How can a binder cover a patch of exposed hydrophobic side chains while also satisfying the acidic groups around it? That is the problem posed by this site on a cystatin domain-containing protein from Paramecium, and the binder facing it is a nanobody. Every structure and every shift in binding described here is computed, not measured.

Target: MNITIIVLITILLIAQGKRHIIENKMHKKQQLEGGISWESPESFHNDEDYQKAIEKARHEFHQVCHLSVDITWVRVDKVGFQIVAGVMWWLEVELSDDKVYEMKVYQELEGTFKLVECSK

Starting nanobody: QVQLVESGGGVVQPGRSLRLSCAASGFTFSKEAMGWYRQAPGKQRELVASIFGSRGRTNYADSVKGRFTISRDNSKNTMYLQMNSLKPEDTAVYYCATADGYSGPYSEYDHWGQGTQVTVSS

Modelled complex:
Amino acid sequence: MNITIIVLITILLIAQGKRHIIENKMHKKQQLEGGISWESPESFHNDEDYQKAIEKARHEFHQVCHLSVDITWVRVDKVGFQIVAGVMWWLEVELSDDKVYEMKVYQELEGTFKLVECSK
Amino acid sequence: QVQLVESGGGVVQPGRSLRLSCAASGFTFSKEAMGWYRQAPGKQRELVASIFGSRGRTNYADSVKGRFTISRDNSKNTMYLQMNSLKPEDTAVYYCATADGYSGPYSEYDHWGQGTQVTVSS
């Protein structure tokens, strides 16, 4: 077996090993994440952290969701949170284009909030 | 140096209660995300309950909601897991864990205890 074939087989085995490691890390991460506590938005009316999360999402969603400034905020339909190294807020938000968006706002340990994910 | 020590595990009959304790040293309790995890033989470690921030926001796995209660006493630097209505499926090694000083939306917990065994059998 020539050297070129051995190198190609080695590269393929390394790539397969990396894929397996990545898949294991994702699986382990999913198992270590906290469960999501889903509640109605009304349950969070007096929750200061929720209000800060909503304020951050309302401020940043055009940029993070790649939406025109003409698209406006209508209402939050569902709210959830999970405790990670901080709090991840999961928001189902209806916008003026009649679509529901999943938005994730990360509350850091030190109390800073950031909209980190937006999807349709 | 951060150190976490679990206690309170044991062998109990189904339907009984146990209270686990996690004594912590080397950090300030009130600012961290802390939690209880469990691992049954041959299974992956899973979250049971967690607590965050000075207000004590809590979060539970669906399988333990209504039966388990996480709490902490910041004056004693101790976190607790009150486990009621125990089932054979709750049999596992229980670990306490904390995340401190690390930021990111999917950060892993930095510090883990050695674990305490809980066995629920008739």

Residues are numbered sequentially along each chain, without an antibody numbering scheme. Each candidate is made from, and compared with, the best design so far, called the working design.

## Reversing a charge

The binder's Glu32, in CDR1, has no steady contact with the target. What happens when E32R reverses its charge?

Predicted affinity rises, and E32R enters the working design. Arg32 only grazes the target's Leu109, but the binder's Ala33 now rests against target Ala85, and its Tyr106 hydrogen-bonds to target Glu117. The benefit may therefore be indirect.

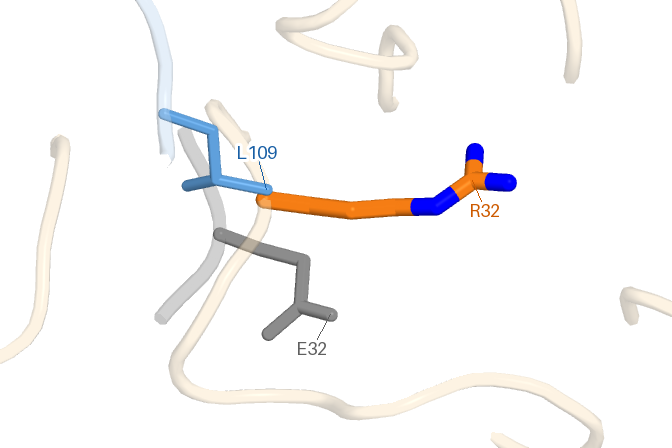
E32R beside target Leu109, with the old side chain gray, the new one orange and the target blue. Throughout, dashed lines are the polar contacts of just the one model drawn; only those that persist from model to model count as bonds in the text.

## Tyrosine and glycine

In CDR2, Arg57 forms salt bridges with the target's Asp47 and Asp49 and lies against Phe81 and Trp89. In CDR3, Pro105 touches target Met88 and Tyr106. How does R57Y with P105G fare?

Computed binding goes down. Tyr57 keeps the aromatic contacts but trades the salt bridges for hydrogen bonds, while Gly105 has no lasting contact. Either the lost charge or the lost proline packing could be responsible.

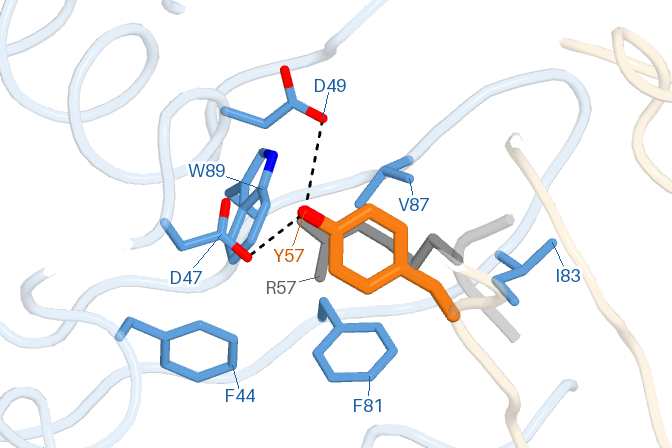
R57Y among target Asp47, Asp49, Phe81 and Trp89.

## Three changes in CDR3

The binder's Gly101 brushes the target around Ala85 and Leu109, Tyr102 touches target Leu109 and hydrogen-bonds to Glu110, and binder Glu108 just reaches target Lys28. What do G101P, Y102S and E108D do together?

This candidate is predicted to bind more tightly, and all three changes are kept. Pro101 settles against Leu109, Ser102 has no steady partner, and Asp108 skims target Lys28 and Leu32. Proline may stiffen the loop while taking over the leucine contact, though its effect is not isolated.

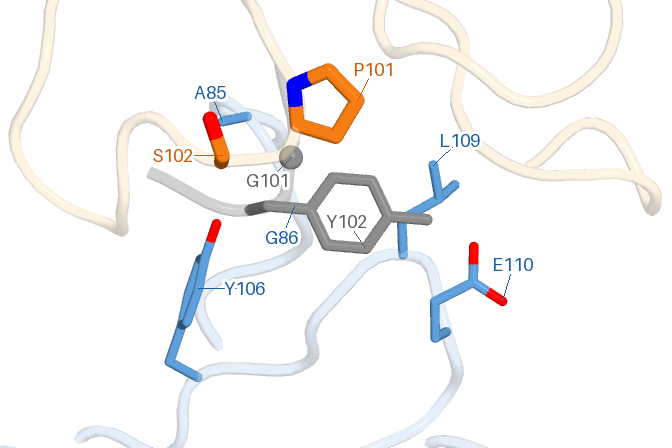
G101P and Y102S near target Ala85, Leu109 and Glu110.

## Histidine, isoleucine and alanine

In CDR2, Arg55 pairs with target Asp49, while Asn59 hydrogen-bonds to the target's Gly35 backbone and Ser37 and touches Phe81 and Ile83. What follows from R55H and N59I, along with P101A at the contact with target Leu109?

Predicted affinity falls steeply, and the binder cannot be placed with confidence. Isoleucine cannot make asparagine's side-chain hydrogen bonds, which is one possible cause among several.

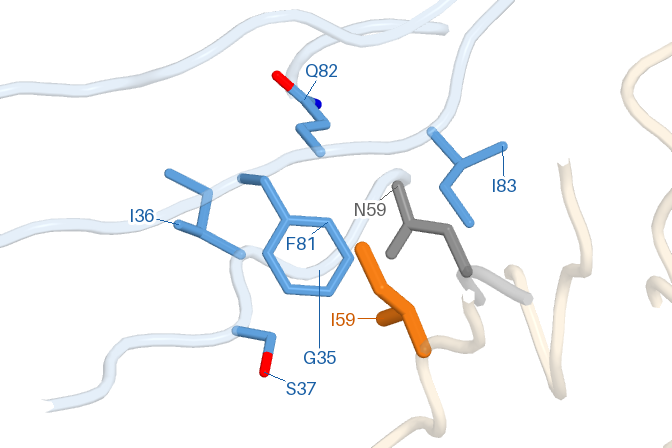
N59I with target Gly35, Ser37, Phe81 and Ile83.

## Two smaller side chains

R57S shortens the binder's arginine between the target's aspartates and aromatic rings, and A99G removes a CDR3 methyl group that touches target Ala85. How does the interface respond?

The pair is strongly disfavored by the calculation, with no reliable binding arrangement. Both changes remove atoms that contact the target, so either may contribute.

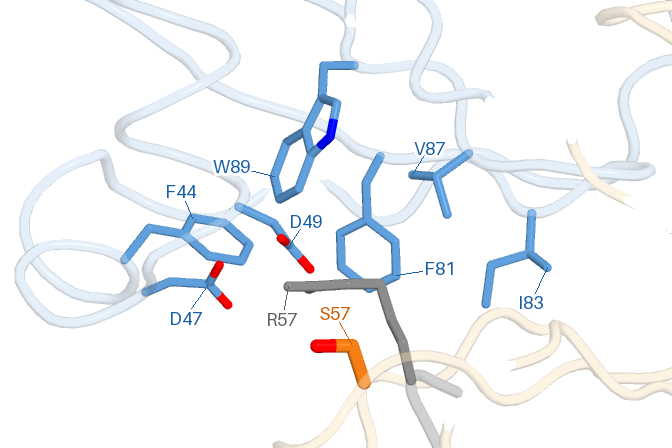
R57S near target Asp47, Asp49, Phe81 and Trp89.

## Positions 50 and 109

Ser50, in CDR2, sits against target Ile83. Tyr109, in CDR3, leans on target Val84 and hydrogen-bonds to its backbone. What if S50H enlarges one while Y109T shrinks the other?

Computed binding drops sharply, and the complex is too uncertain for its contacts to be read. Histidine may crowd Ile83, or threonine may fall short of Val84.

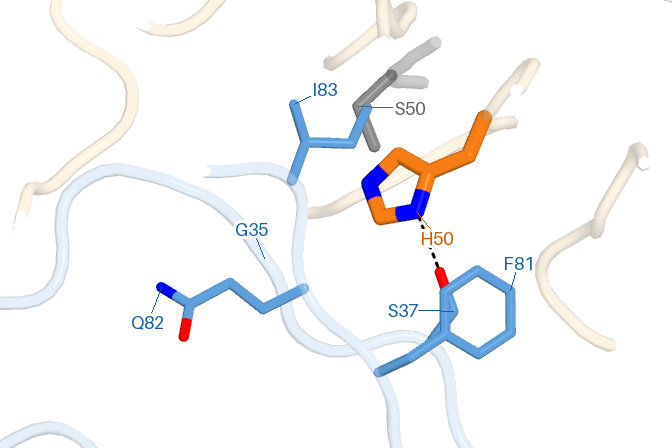
S50H beside target Gly35, Ser37, Phe81 and Ile83.

## Tryptophan at 57

The binder's Arg57 touches target Phe81, Val87 and Trp89 as well as pairing with the aspartates. Does R57W, on its own, suit this mixed environment?

It is predicted to bind much more weakly. Trp57 lies against the target's Phe44, Asp47, Phe81 and Trp89, but the position's salt bridges are gone. Aromatic packing apparently cannot replace the charge here, even though binder Arg55 picks up a salt bridge to Asp47.

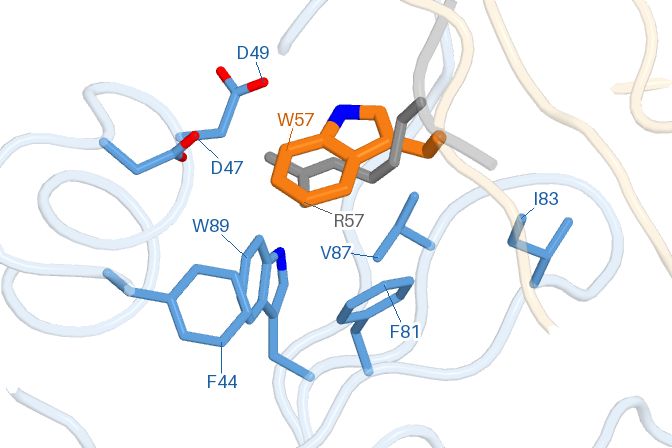
R57W among target Phe44, Asp47, Asp49, Phe81 and Trp89.

## Leucine, glycine and serine

Phe52, in CDR2, covers the target's Ile83, Gly86, Val87 and Leu109. Binder Arg55 pairs with target Asp49, and binder Pro105 meets target Met88 and Tyr106. Where do F52L, R55G and P105S lead?

They are predicted to impair binding severely. Leu52 retains only Val87, and neither Gly55 nor Ser105 holds a steady contact. With losses at every changed position, the blame cannot be divided.

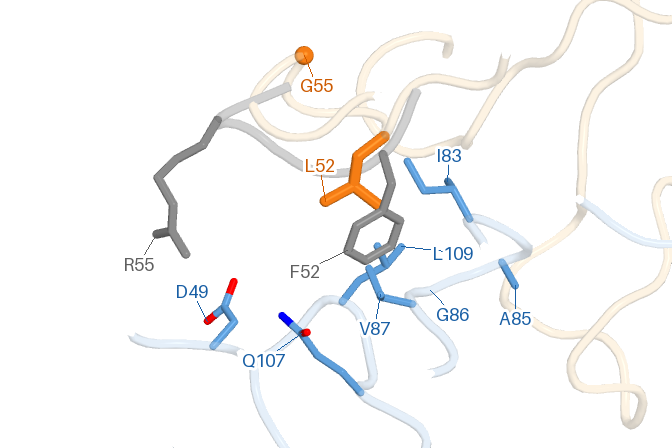
F52L and R55G with target Asp49, Ile83, Val87 and Leu109.

## Leucine at 52

What about F52L alone, replacing only the binder's ring over target Ile83, Gly86, Val87 and Leu109?

Predicted affinity again falls a long way. Leu52 reaches the same residues, but nearby contacts disappear, including binder Lys31 with target Leu109 and binder Ala33 with target Ala85. The broad, flat ring probably fills this spot and supports its neighbors in a way leucine cannot.

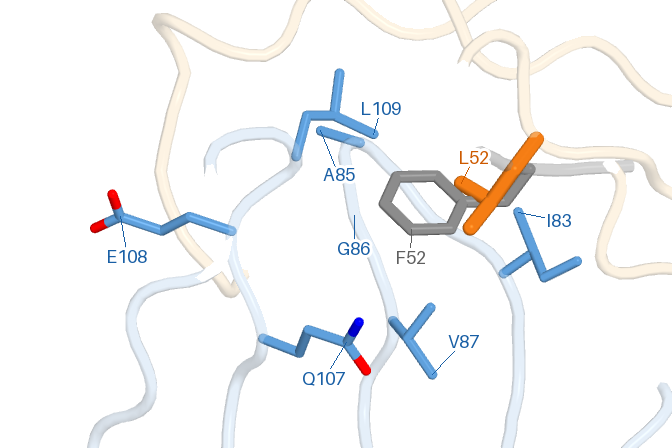
F52L against target Ile83, Gly86, Val87 and Leu109.

## Threonine and arginine in CDR3

The binder's Pro101 rests on target Leu109, and its Tyr109 on target Val84. How do the more polar P101T and Y109R compare?

The calculation disfavors this candidate. Thr101 still touches Leu109, whereas Arg109 finds no steady partner. Losing the Val84 contact is a plausible cause, although a looser loop without proline could also matter.

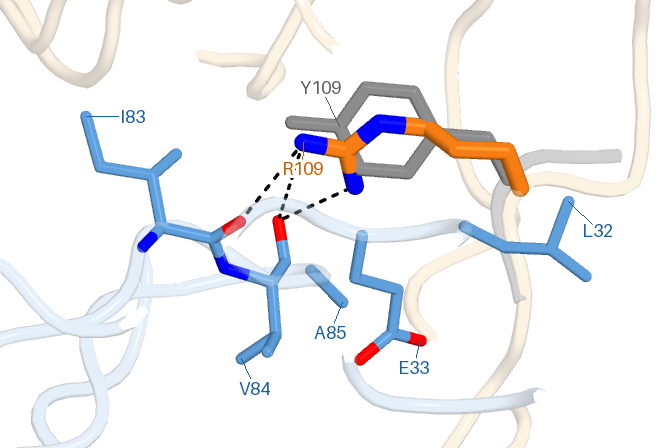
Y109R near target Glu33, Ile83 and Val84.

## Two aromatic replacements

R57Y again replaces the binder's partner for target Asp47 and Asp49. It comes with Y106F, at a CDR3 tyrosine that touches target Met88 and hydrogen-bonds to Glu117. Which way does binding move?

Computed binding goes far down, and no dependable pose emerges. The changes remove a charge and a hydroxyl that both face acidic groups, which may explain the result.

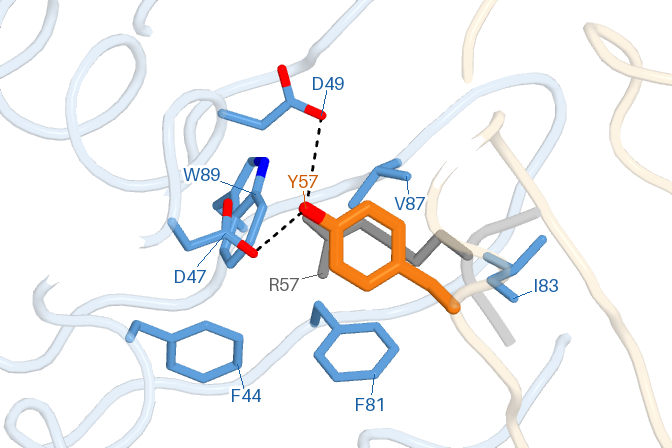
R57Y with target Asp47, Asp49, Phe81 and Trp89.

## Phenylalanine at 109

The binder's Tyr109 both touches target Val84 and hydrogen-bonds to its backbone. What happens when Y109F removes just the hydroxyl?

Predicted affinity is essentially unchanged, and the working design keeps tyrosine. Phe109 lies against target Ile83 instead, suggesting that the hydrogen bond is dispensable while a ring still meets this hydrophobic stretch.

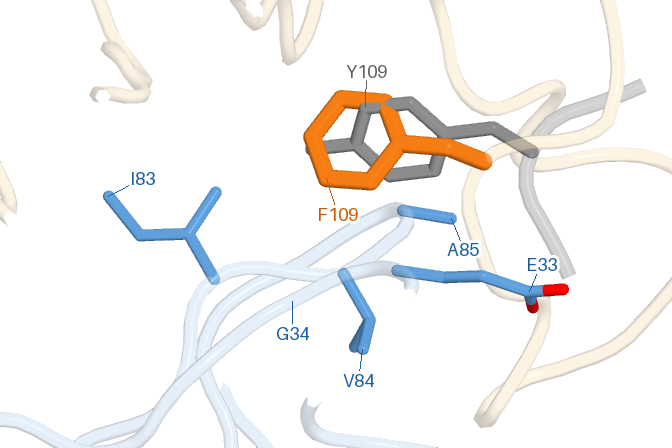
Y109F beside target Ile83, Val84 and Ala85.

## Larger hydrophobic groups

In the binder, Ala99 touches target Ala85, and Pro105 touches target Met88 and Tyr106. What does the added bulk of A99F and P105I bring?

The candidate is predicted to bind far more weakly. Phe99 reaches target Val84 and Ala85, and Ile105 meets target Tyr106 and Val116, but binder Tyr109 no longer rests on Val84. Phe99 may crowd that tyrosine, or the loop may need its proline.

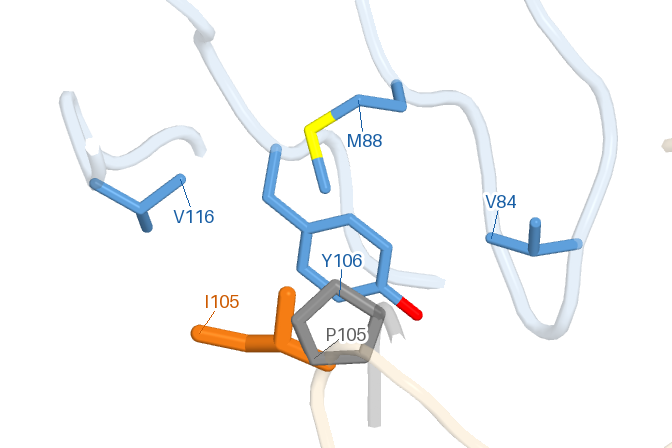
P105I near target Met88, Tyr106 and Val116.

## Branched side chains

Phe29, in CDR1, has no steady target contact, while binder Ala99 sits against target Ala85. How does F29I with A99V turn out?

Computed binding goes up, and both changes join the working design. Ile29 still has no steady contact and Val99 still touches Ala85, so the contacts do not explain the gain. Valine may fit more snugly, or Ile29 may adjust CDR1.

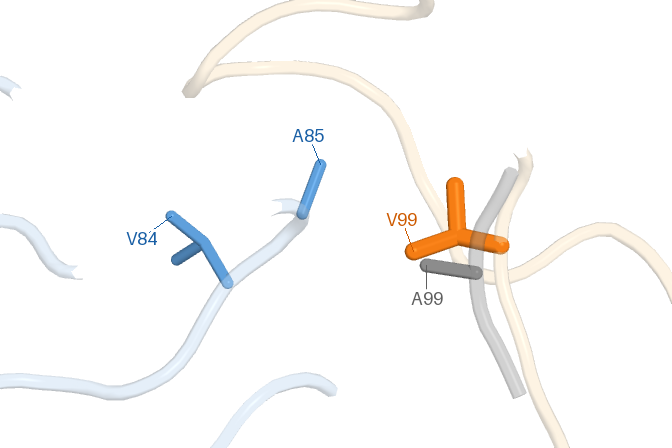
A99V beside target Val84 and Ala85.

## Aspartate, leucine and tryptophan

The binder's Asn59 hydrogen-bonds to target Gly35 and Ser37, its Val99 touches target Ala85, and its Asp108 lies near the like-charged target Glu33. What comes of N59D, V99L and D108W?

Predicted affinity falls heavily, with no trustworthy placement of the binder. Any relief from charge repulsion may be outweighed by the extra bulk or by the loss of a hydrogen-bond donor at position 59.

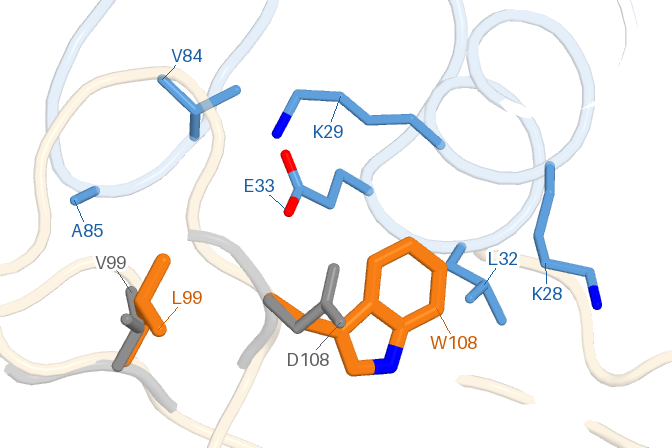
D108W and V99L, laid onto the earlier design's pose, near target Lys28, Leu32, Glu33, Val84 and Ala85.

## The resulting design

The best design carries F29I, E32R, A99V, G101P, Y102S and E108D. It is predicted to bind far more tightly than the starting nanobody, with moderate confidence in the modelled interface.

Its sequence: QVQLVESGGGVVQPGRSLRLSCAASGFTISKRAMGWYRQAPGKQRELVASIFGSRGRTNYADSVKGRFTISRDNSKNTMYLQMNSLKPEDTAVYYCATVDPSSGPYSDYDHWGQGTQVTVSS

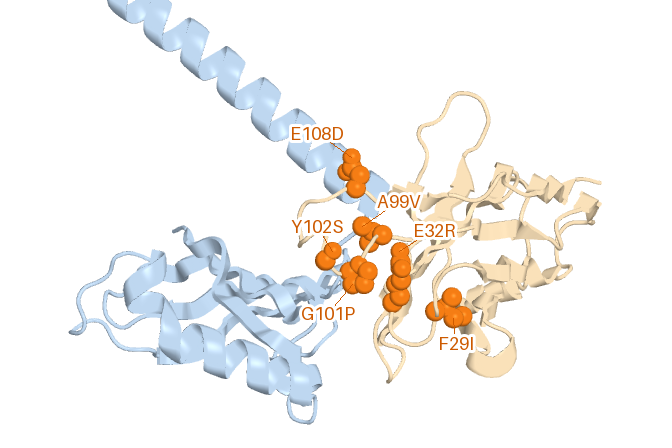
The whole final complex, with the target pale blue, the binder pale orange and the side chains that differ from the start as orange spheres.

## What this target wants

The predictions most clearly favor two CDR2 residues, each tested by a single change. One is Phe52, an aromatic ring over the target's Ile83, Gly86, Val87 and Leu109. The other is Arg57, which brings a positive charge to target Asp47 and Asp49 while lying against Phe81 and Trp89. At binder position 109, tyrosine and phenylalanine serve about equally beside target Ile83 and Val84. At binder position 32, arginine is favored over glutamate.

Other preferences are less certain because they come from combined changes. In the binder, the calculation leans toward a small residue at 50, a hydrogen-bonding asparagine at 59, a modest hydrophobic group such as valine at 99, prolines at 101 and 105, and a tyrosine at 106 that can reach target Glu117.

The predictions argue against removing the charge at 57 or the ring at 52. More tentatively, they disfavor losing the ring at 109 or placing bulky side chains at 50 and 99.